Researcher: Which surface does this nanobody cover on its target, a recombinase family protein from Kitasatospora?

The target sequence is MTLSPARARAAIYLRCYPYDRWEMLSQLHALQDHAAALGLACPRVLIDSVGSSCLERAGLRSLLAMAAAGDVDTVLVPGPWAFSLDEPTARSVAGFLHSTGAQVVELPRGLCAA

The starting nanobody is QVQLQESGGGLVQPGGSLRLSCAASGRIPSRYDTSWFRQAPGKEREFVAVAAWRGGLTFYADSVQGRFTVSRDDAKNTVYLQMNSLKPEDTAVYYCAIHYIDSSGRPYNYWGQGTQVTVSA

This is the structural model for those sequences.
């Protein structure tokens, strides 16, 4: 009751290659652990696979829609490249999230990226 | 205080086009992001489009990709949604929103009152 969904309104966003299931699970677990350390219970997990189909954008579109609607206030990612390998595009996505009031939290460098 | 007013809705036949406008009154910074949502009777509000100020980046719902286009006129503080090849399932009240951060880092999210779009034979 006192811990409303508004306080637990976190999302994890991952973008991963289909053949790197181990790396994807490792990043997901690290992000879930990091969310827990920050007191963010039950983040919504959104995953896009790198590929040639529009399915690889469904998670990102859901994330942006949630942010625009005010339904998420913290977005956890392994790094900015999760949004796009094109740096201007990645900055635009992060900027949009920020403009809606969501903050982007990246994994600390020593937890998962090494 | 910012107020948003959508306009340009109406009744149109399938295959037709409409251009929605979302005009902001009041002081708005030049760097703002926009989004469009729609809500049909008895359904949840549905994402339509997002447009970021930097780089002209846009994202669209799968159901409207290739048919709808977001644009803006910074001189008029107005955002547009061009809707082409309209289908009956596009019938909804369309809402625009703008999002920005002020000089102190505080986020602002403003929503319009909505404009009705009806697509029927």
């Amino acid at each position: 009751m006192t811990l409303s969904p508004a306080r637990a309104r976190a999302a994890i966003y991952l973008r991963c290659y289909p053949y790197d299931r181990w790396e994807m699970l490792s990043q997901l677990h690290a992000l879930q652990d990091h969310a827990a350390a920050l007191g963010l219970a039950c983040p919504r997990v959104l995953i896009d696979s790198v590929g040639s189909s529009c399915l690889e954008r469904a998670g990102l579109r859901s994330l942006l829609a949630m942010a625009a609607a005010g339904d998420v206030d913290t977005v956890l990612v392994p790094g900015p490249w999760a949004f796009s390998l094109d740096e201007p595009t990645a900055r635009s996505v992060a900027g949009f999230l920020h403009s809606t009031g969501a903050q982007v939290v990246e994994l600390p460098r020593g937890l998962c990226a090494a | 205080q910012v107020q948003l007013q959508e306009s340009g809705g109406g009744l149109v036949q399938p295959g037709g086009s409409l251009r929605l406008s979302c005009a902001a009154s009041g002081r708005i910074p030049s760097r703002y992001d926009t989004s469009w949502f729609r809500q049909a009777p008895g359904k949840e509000r549905e994402f339509v489009a997002v447009a970021a100020w930097r780089g002209g980046l846009t994202f669209y719902a799968d159901s409207v990709q290739g048919r709808f286009t977001v644009s803006r006129d910074d001189a008029k503080n107005t955002v547009y949604l061009q809707m082409n090849s309209l289908k009956p399932e596009d019938t909804a009240v369309y809402y625009c929103a703008i999002h920005y951060i002020d000089s102190s880092g505080r986020p602002y999210n403003y929503w319009g009152q909505g404009t009705q779009v009806t697509v029927s034979a």

Modeller: A mostly helical patch. With each chain numbered sequentially, not by an antibody scheme, the binder's framework and CDR2 cover target L60, L64, A65, A68 and A69, and binder D62 forms a salt bridge with target R61. The CDRs also meet the target stretch from S92 to G101, including the aromatic F96. All structures and binding outcomes here are computed, not measured.

Researcher: Taking that design as the baseline, what does F59H/Y108R do?

Modeller: Predicted binding is greatly reduced. Binder F59, in CDR2, rests against target L60 and L64, while Y108, in CDR3, only grazes target S99. The candidate has no reliable placement. Polar histidine may suit those leucines poorly, but neither mutation is tested alone.

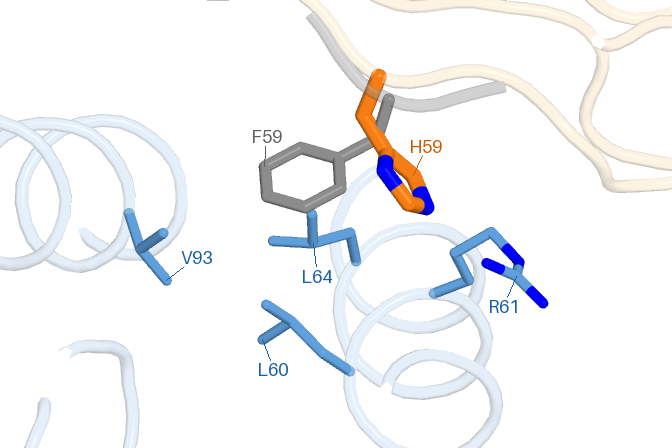
F59H overlaid on the earlier pose near target L60 and L64, with the old side chain gray, the new one orange and target residues blue. In every panel, a dashed line is a polar contact in that particular model; the text follows the consensus of the predictions, so the two can differ.

Researcher: What about R54S, in CDR2?

Modeller: Predicted binding is essentially unchanged, and the baseline stays. Serine removes a positive charge near target R91 and keeps the backbone hydrogen bond to target S92, while binder D33 gains packing against target S99. The charge repulsion apparently costs little.

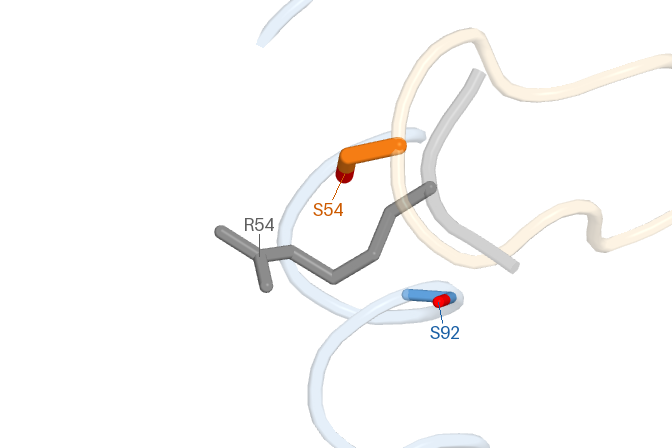
R54S beside target S92.

Researcher: And H99V, in CDR3?

Modeller: It brings a large predicted loss. The binder's histidine sits among target A68, F96, S99 and T100, bridging the two stretches of the site. With valine, no dependable complex emerges, perhaps because a short, branched side chain cannot span that space.

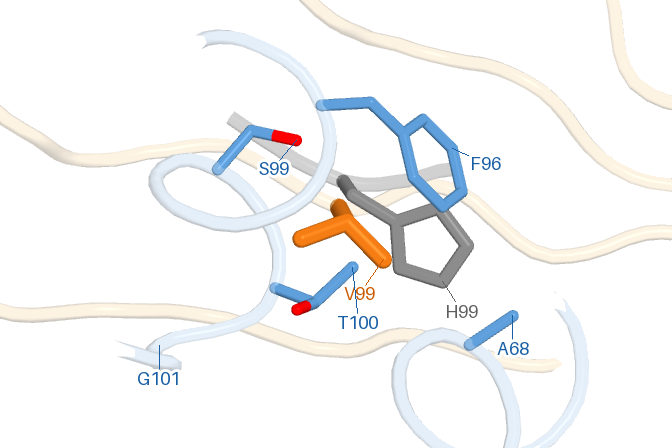
H99V superimposed on the earlier pose, among target A68, F96, S99 and T100.

Researcher: How does N109Y fare?

Modeller: It comes out far behind in the prediction. Binder N109, in CDR3, lies against target T100 and hydrogen-bonds to its backbone. The candidate's position is uncertain, but tyrosine plausibly cannot reproduce the compact amide's fit.

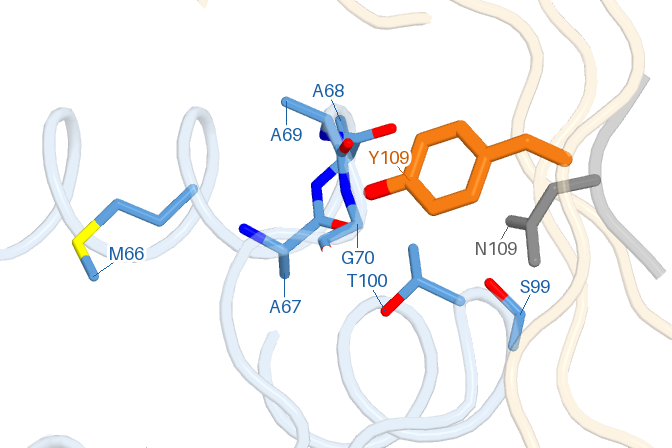
N109Y laid onto the earlier pose, near target A68, A69, S99 and T100.

Researcher: What happens with I101Y?

Modeller: Predicted binding is weaker. This CDR3 isoleucine contacts target H98 and S99, and the tyrosine version cannot be placed with confidence. A long aromatic side chain may fit the helix end less well than an aliphatic one.

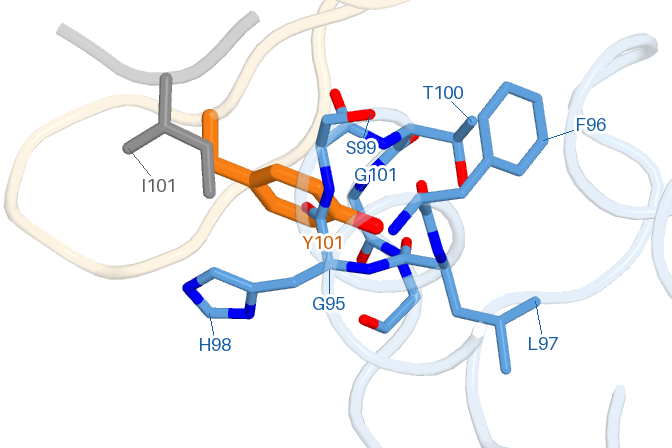
I101Y on the earlier pose, beside target H98, S99 and their neighbours.

Researcher: What of A52L/Y108Q?

Modeller: Predicted binding is improved, and this becomes the baseline. In CDR2, A52 hardly reaches target S92, whereas leucine nestles against S92, V93 and F96. Binder residue 108 still only brushes target S99. Binder L57 shifts from target S92 to T89, and binder P107 picks up target S99. Added hydrophobic packing is the likely explanation, though the mutations arrive together.

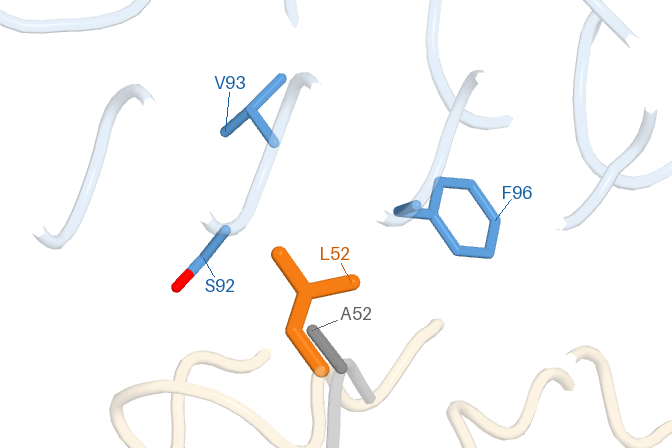
A52L with target S92, V93 and F96.

Researcher: And D33N, in CDR1?

Modeller: It comes out ahead in the prediction and is carried forward. In the current baseline, binder D33 rests on target F96 without its original hydrogen bond to target S99. Asparagine keeps the packing and makes that bond. A neutral amide probably tolerates burial beside an aromatic ring better than a carboxylate does.

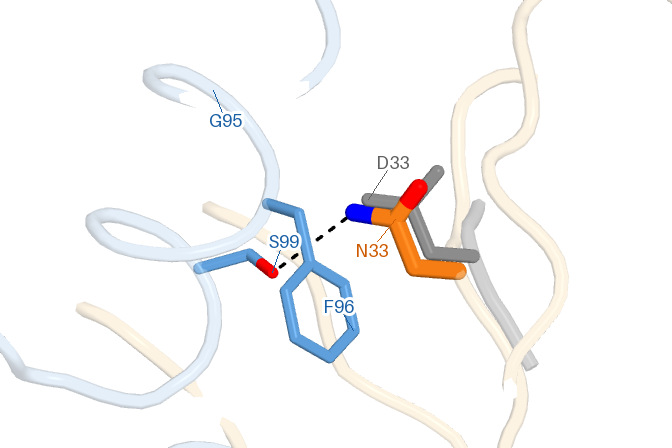
D33N beside target G95, F96 and S99.

Researcher: How does S35Y/L52A compare?

Modeller: It is predicted to be very damaging. Binder S35, in CDR1, scarcely meets target A68, while binder L52 covers target S92, V93 and F96. The candidate finds no convincing arrangement. Alanine presumably gives up that packing, and tyrosine may crowd the interface.

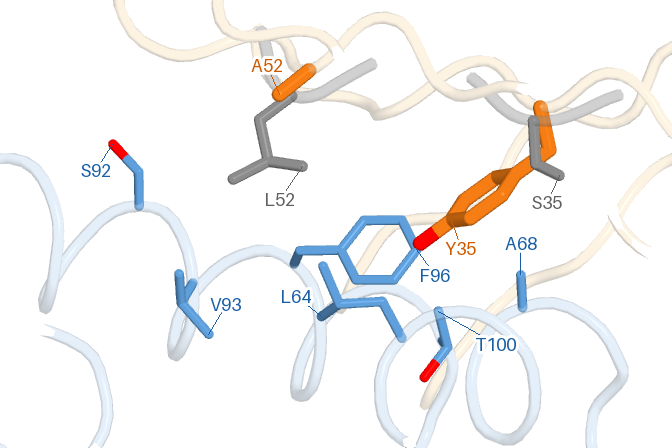
S35Y/L52A overlaid on the earlier pose, with target A68, S92, V93 and F96.

Researcher: What does N33Y/H99S give?

Modeller: Much weaker predicted binding. Both original binder residues touch target F96 and S99, and the histidine also reaches target A68 and T100. No trustworthy pose remains. Enlarging one side chain while shrinking the other may spoil the fit around target F96.

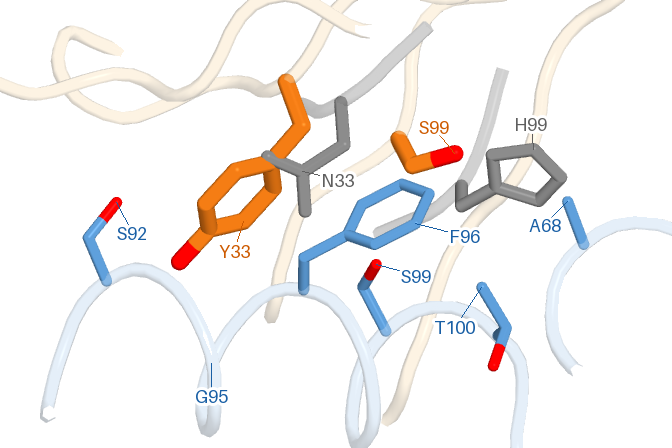
N33Y/H99S around target A68, F96, S99 and T100.

Researcher: And L57F/N109Y?

Modeller: Predicted binding is sharply reduced. Binder L57, in CDR2, leans on target T89, and binder N109 on target T100; their replacements cannot be located reliably. N109Y alone was already damaging in the prediction, so this says little about phenylalanine.

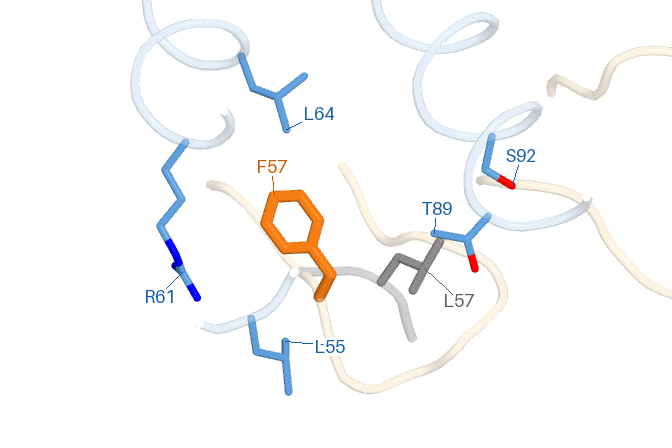
L57F with target R61, L64, T89 and S92.

Researcher: What about S35A/I101Y?

Modeller: This candidate falls far behind in the prediction. It alters the binder's faint contact with target A68 and its packing on target H98 and S99, leaving the binding geometry unresolved. That agrees with the earlier I101Y result, although alanine may contribute.

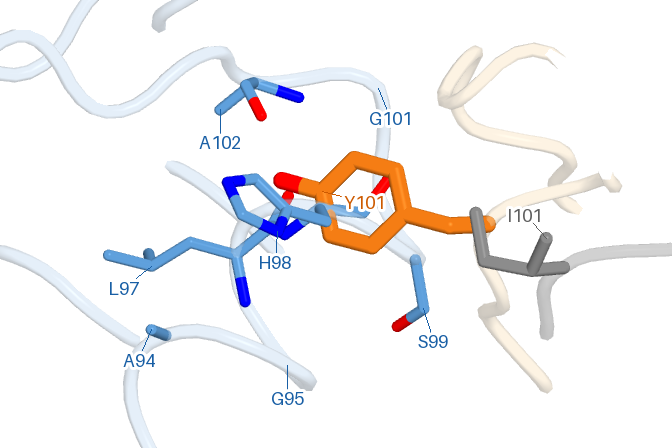
I101Y superimposed on the earlier pose, near target G95, H98 and S99.

Researcher: What does the charge reversal R54D do?

Modeller: It is predicted to be tolerated, with no clear gain, so the baseline keeps arginine. Both side chains lie against target S92, and the aspartate version adds a backbone hydrogen bond to it. As with serine, charge here seems to matter little.

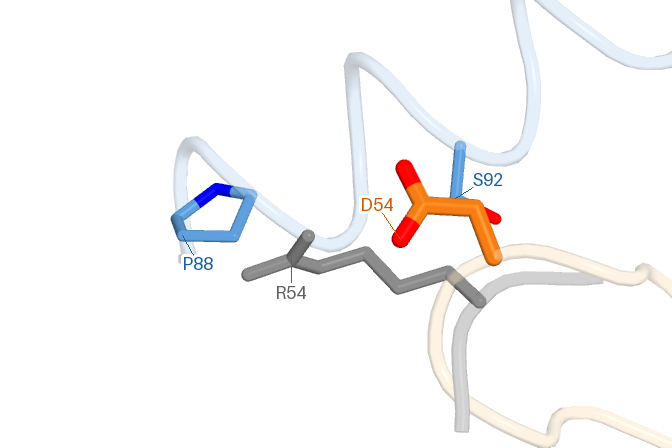
R54D near target P88 and S92.

Researcher: How about F59Y/P107T?

Modeller: That is a predicted loss. Binder F59 contacts target L60, R61 and L64, but tyrosine retains only L64. In CDR3, threonine keeps proline's contact with target G101 and loses target S99. Either the added hydroxyl near the leucines or the missing rigid proline ring could be responsible.

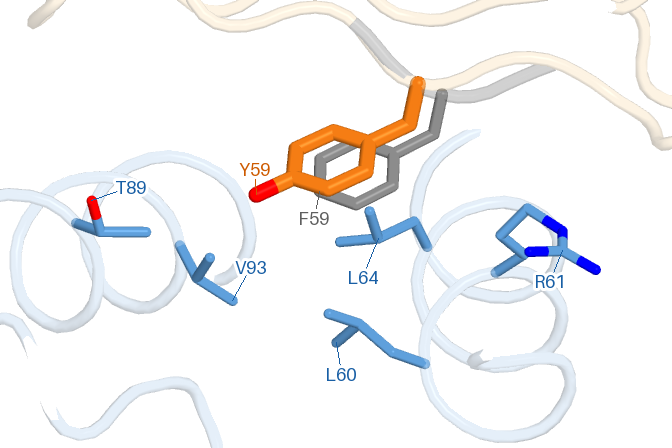
F59Y facing target L60, R61 and L64.

Researcher: And N33F/N109L?

Modeller: Predicted binding is far weaker. Phenylalanine spreads over target G95, F96 and S99 but cannot make asparagine's hydrogen bond to S99. Binder residue 109 leaves target T100 without finding a steady partner, and binder R54 loses target S92. The extra nonpolar surface apparently does not compensate.

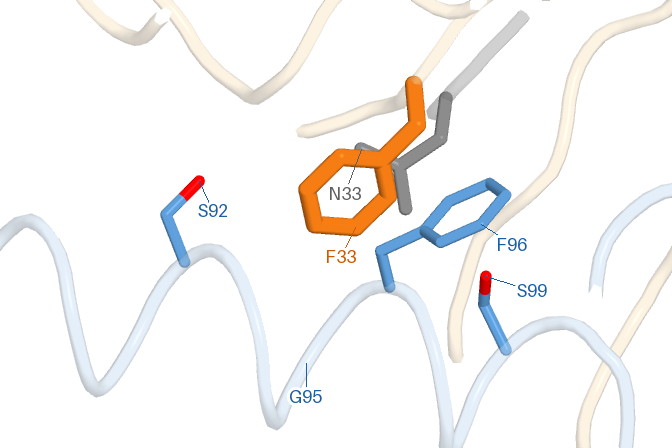
N33F alongside target G95, F96 and S99.

Researcher: Where does L57V/Y100L land?

Modeller: Behind the baseline in the prediction. Valine, shorter than leucine, only just reaches target T89. Binder residue 100, in CDR3, skims target S99 before and after. The thinner packing may explain the result, though an effect on CDR3's shape is also possible.

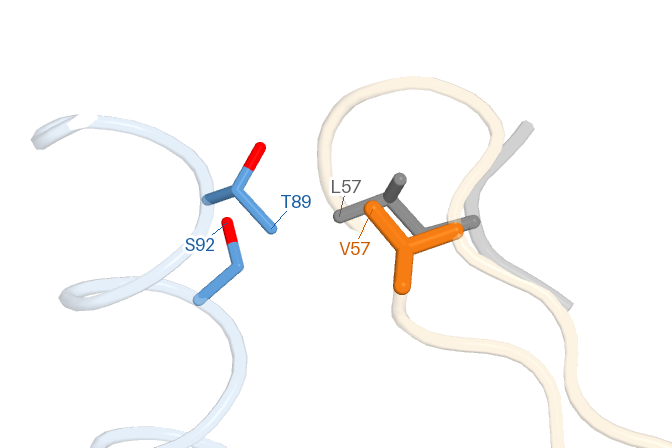
L57V near target T89 and S92.

Researcher: What is the effect of L52P?

Modeller: Predicted binding is reduced. Leucine's packing against target S92, V93 and F96 dwindles to a glancing contact with S92. Binder R54 and P107 also lose target S92 and S99, respectively. This single mutation suggests that leucine's reach matters, though proline may also distort the backbone.

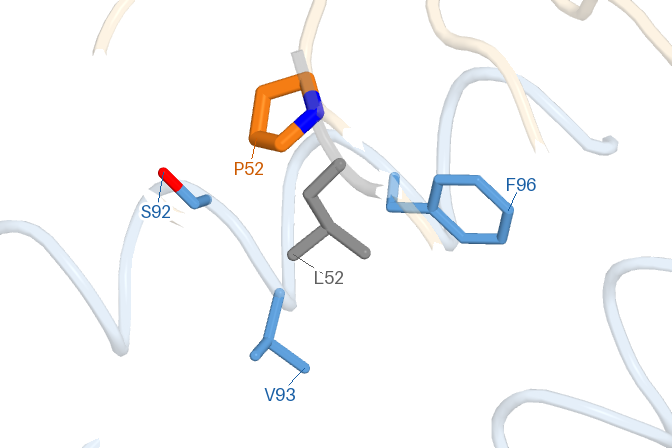
L52P opposite target S92, V93 and F96.

Researcher: What about N33D/R54I?

Modeller: The pair is predicted to be damaging. Aspartate stays on target F96 but drops the hydrogen bond to target S99. Isoleucine keeps the packing on target S92 and adds a backbone hydrogen bond. Binder H99 loses target S99, while binder N109 trades packing on target T100 for a bond to the backbone of target S99. Since other replacements at binder position 54 are neutral, undoing D33N is the likelier cause.

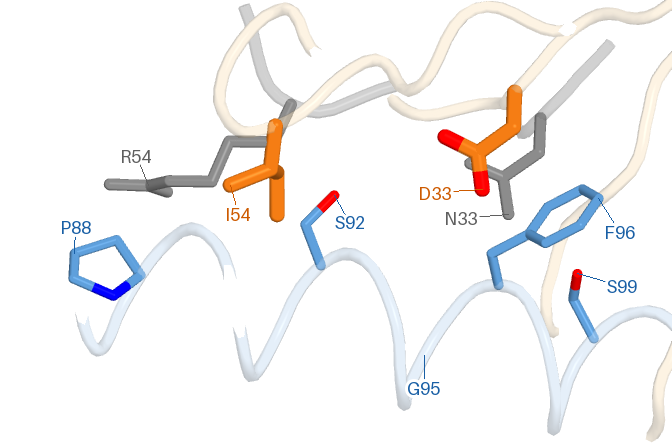
N33D/R54I with target P88, S92, F96 and S99.

Researcher: How does F59I/P107K do?

Modeller: It shows a large predicted loss. The baseline's phenylalanine covers target L60, R61 and L64, and its proline meets target S99 and G101. The candidate has no well-defined pose, so I can only infer that one or both rings provide a shape their replacements lack.

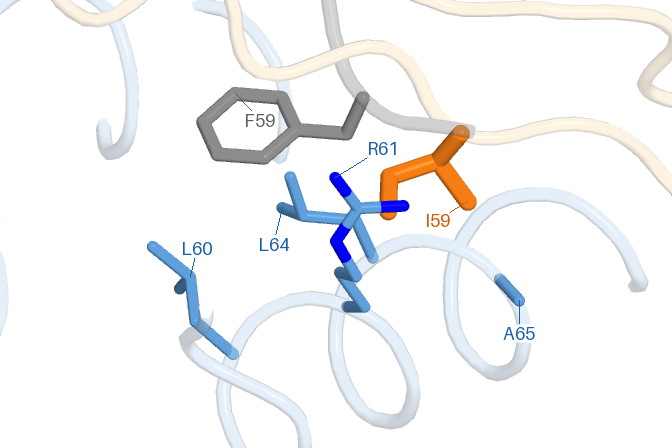
F59I near target L60, R61, L64 and A65.

Researcher: And G55Y/I101L?

Modeller: This is a predicted gain, and both mutations are kept. In CDR2, G55 has no lasting target contact, whereas tyrosine lies against target P88 and S92. Leucine preserves isoleucine's contacts with target H98 and S99. Binder N109 gains a hydrogen bond to the backbone of target S99, while binder N33 loses its bond to that serine, and binder L52 and R54 leave target S92. An aromatic ring against proline is a plausible benefit, but neither mutation is isolated.

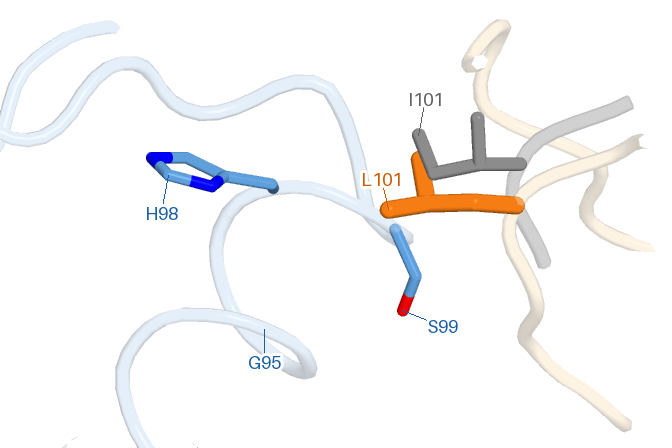
I101L beside target G95, H98 and S99.

Researcher: Which design is best overall?

Modeller: The one carrying D33N/A52L/G55Y/I101L/Y108Q. Its predicted binding is much stronger than the starting design's, and its interface is modelled with confidence.

Its sequence is QVQLQESGGGLVQPGGSLRLSCAASGRIPSRYNTSWFRQAPGKEREFVAVALWRYGLTFYADSVQGRFTVSRDDAKNTVYLQMNSLKPEDTAVYYCAIHYLDSSGRPQNYWGQGTQVTVSA

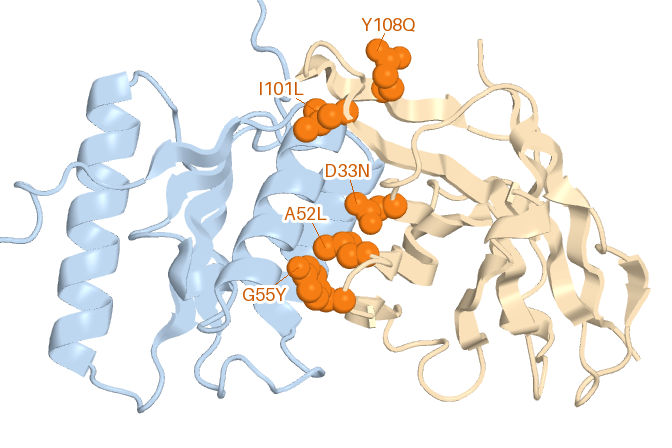
The whole final complex, with the target pale blue, the binder pale orange and side chains that differ from the start as orange spheres.

Researcher: So what does this target want from a binder?

Modeller: The predictions favor close packing around target F96, supplied by binder N33, V50, L52 and H99. Single mutations support a neutral amide at 33, leucine's reach at 52 and histidine at 99. On the other helix, they favor binder F59 against target L60, R61 and L64. Binder F37 and F47 cover the target's alanines and binder D62 pairs with target R61, though no candidate tests those positions.

Around the edges, the favored binder has tyrosine at 55, an aliphatic side chain at 101, proline at 107 and asparagine at 109, within hydrogen-bonding reach of the target backbone. Charge at binder position 54 appears to matter little. The predictions argue against shortening binder residues 52 or 99 and against tyrosine at 101 or 109. Less firmly, because the evidence comes from paired mutations, they also disfavor aromatic rings at 33 and replacing F59.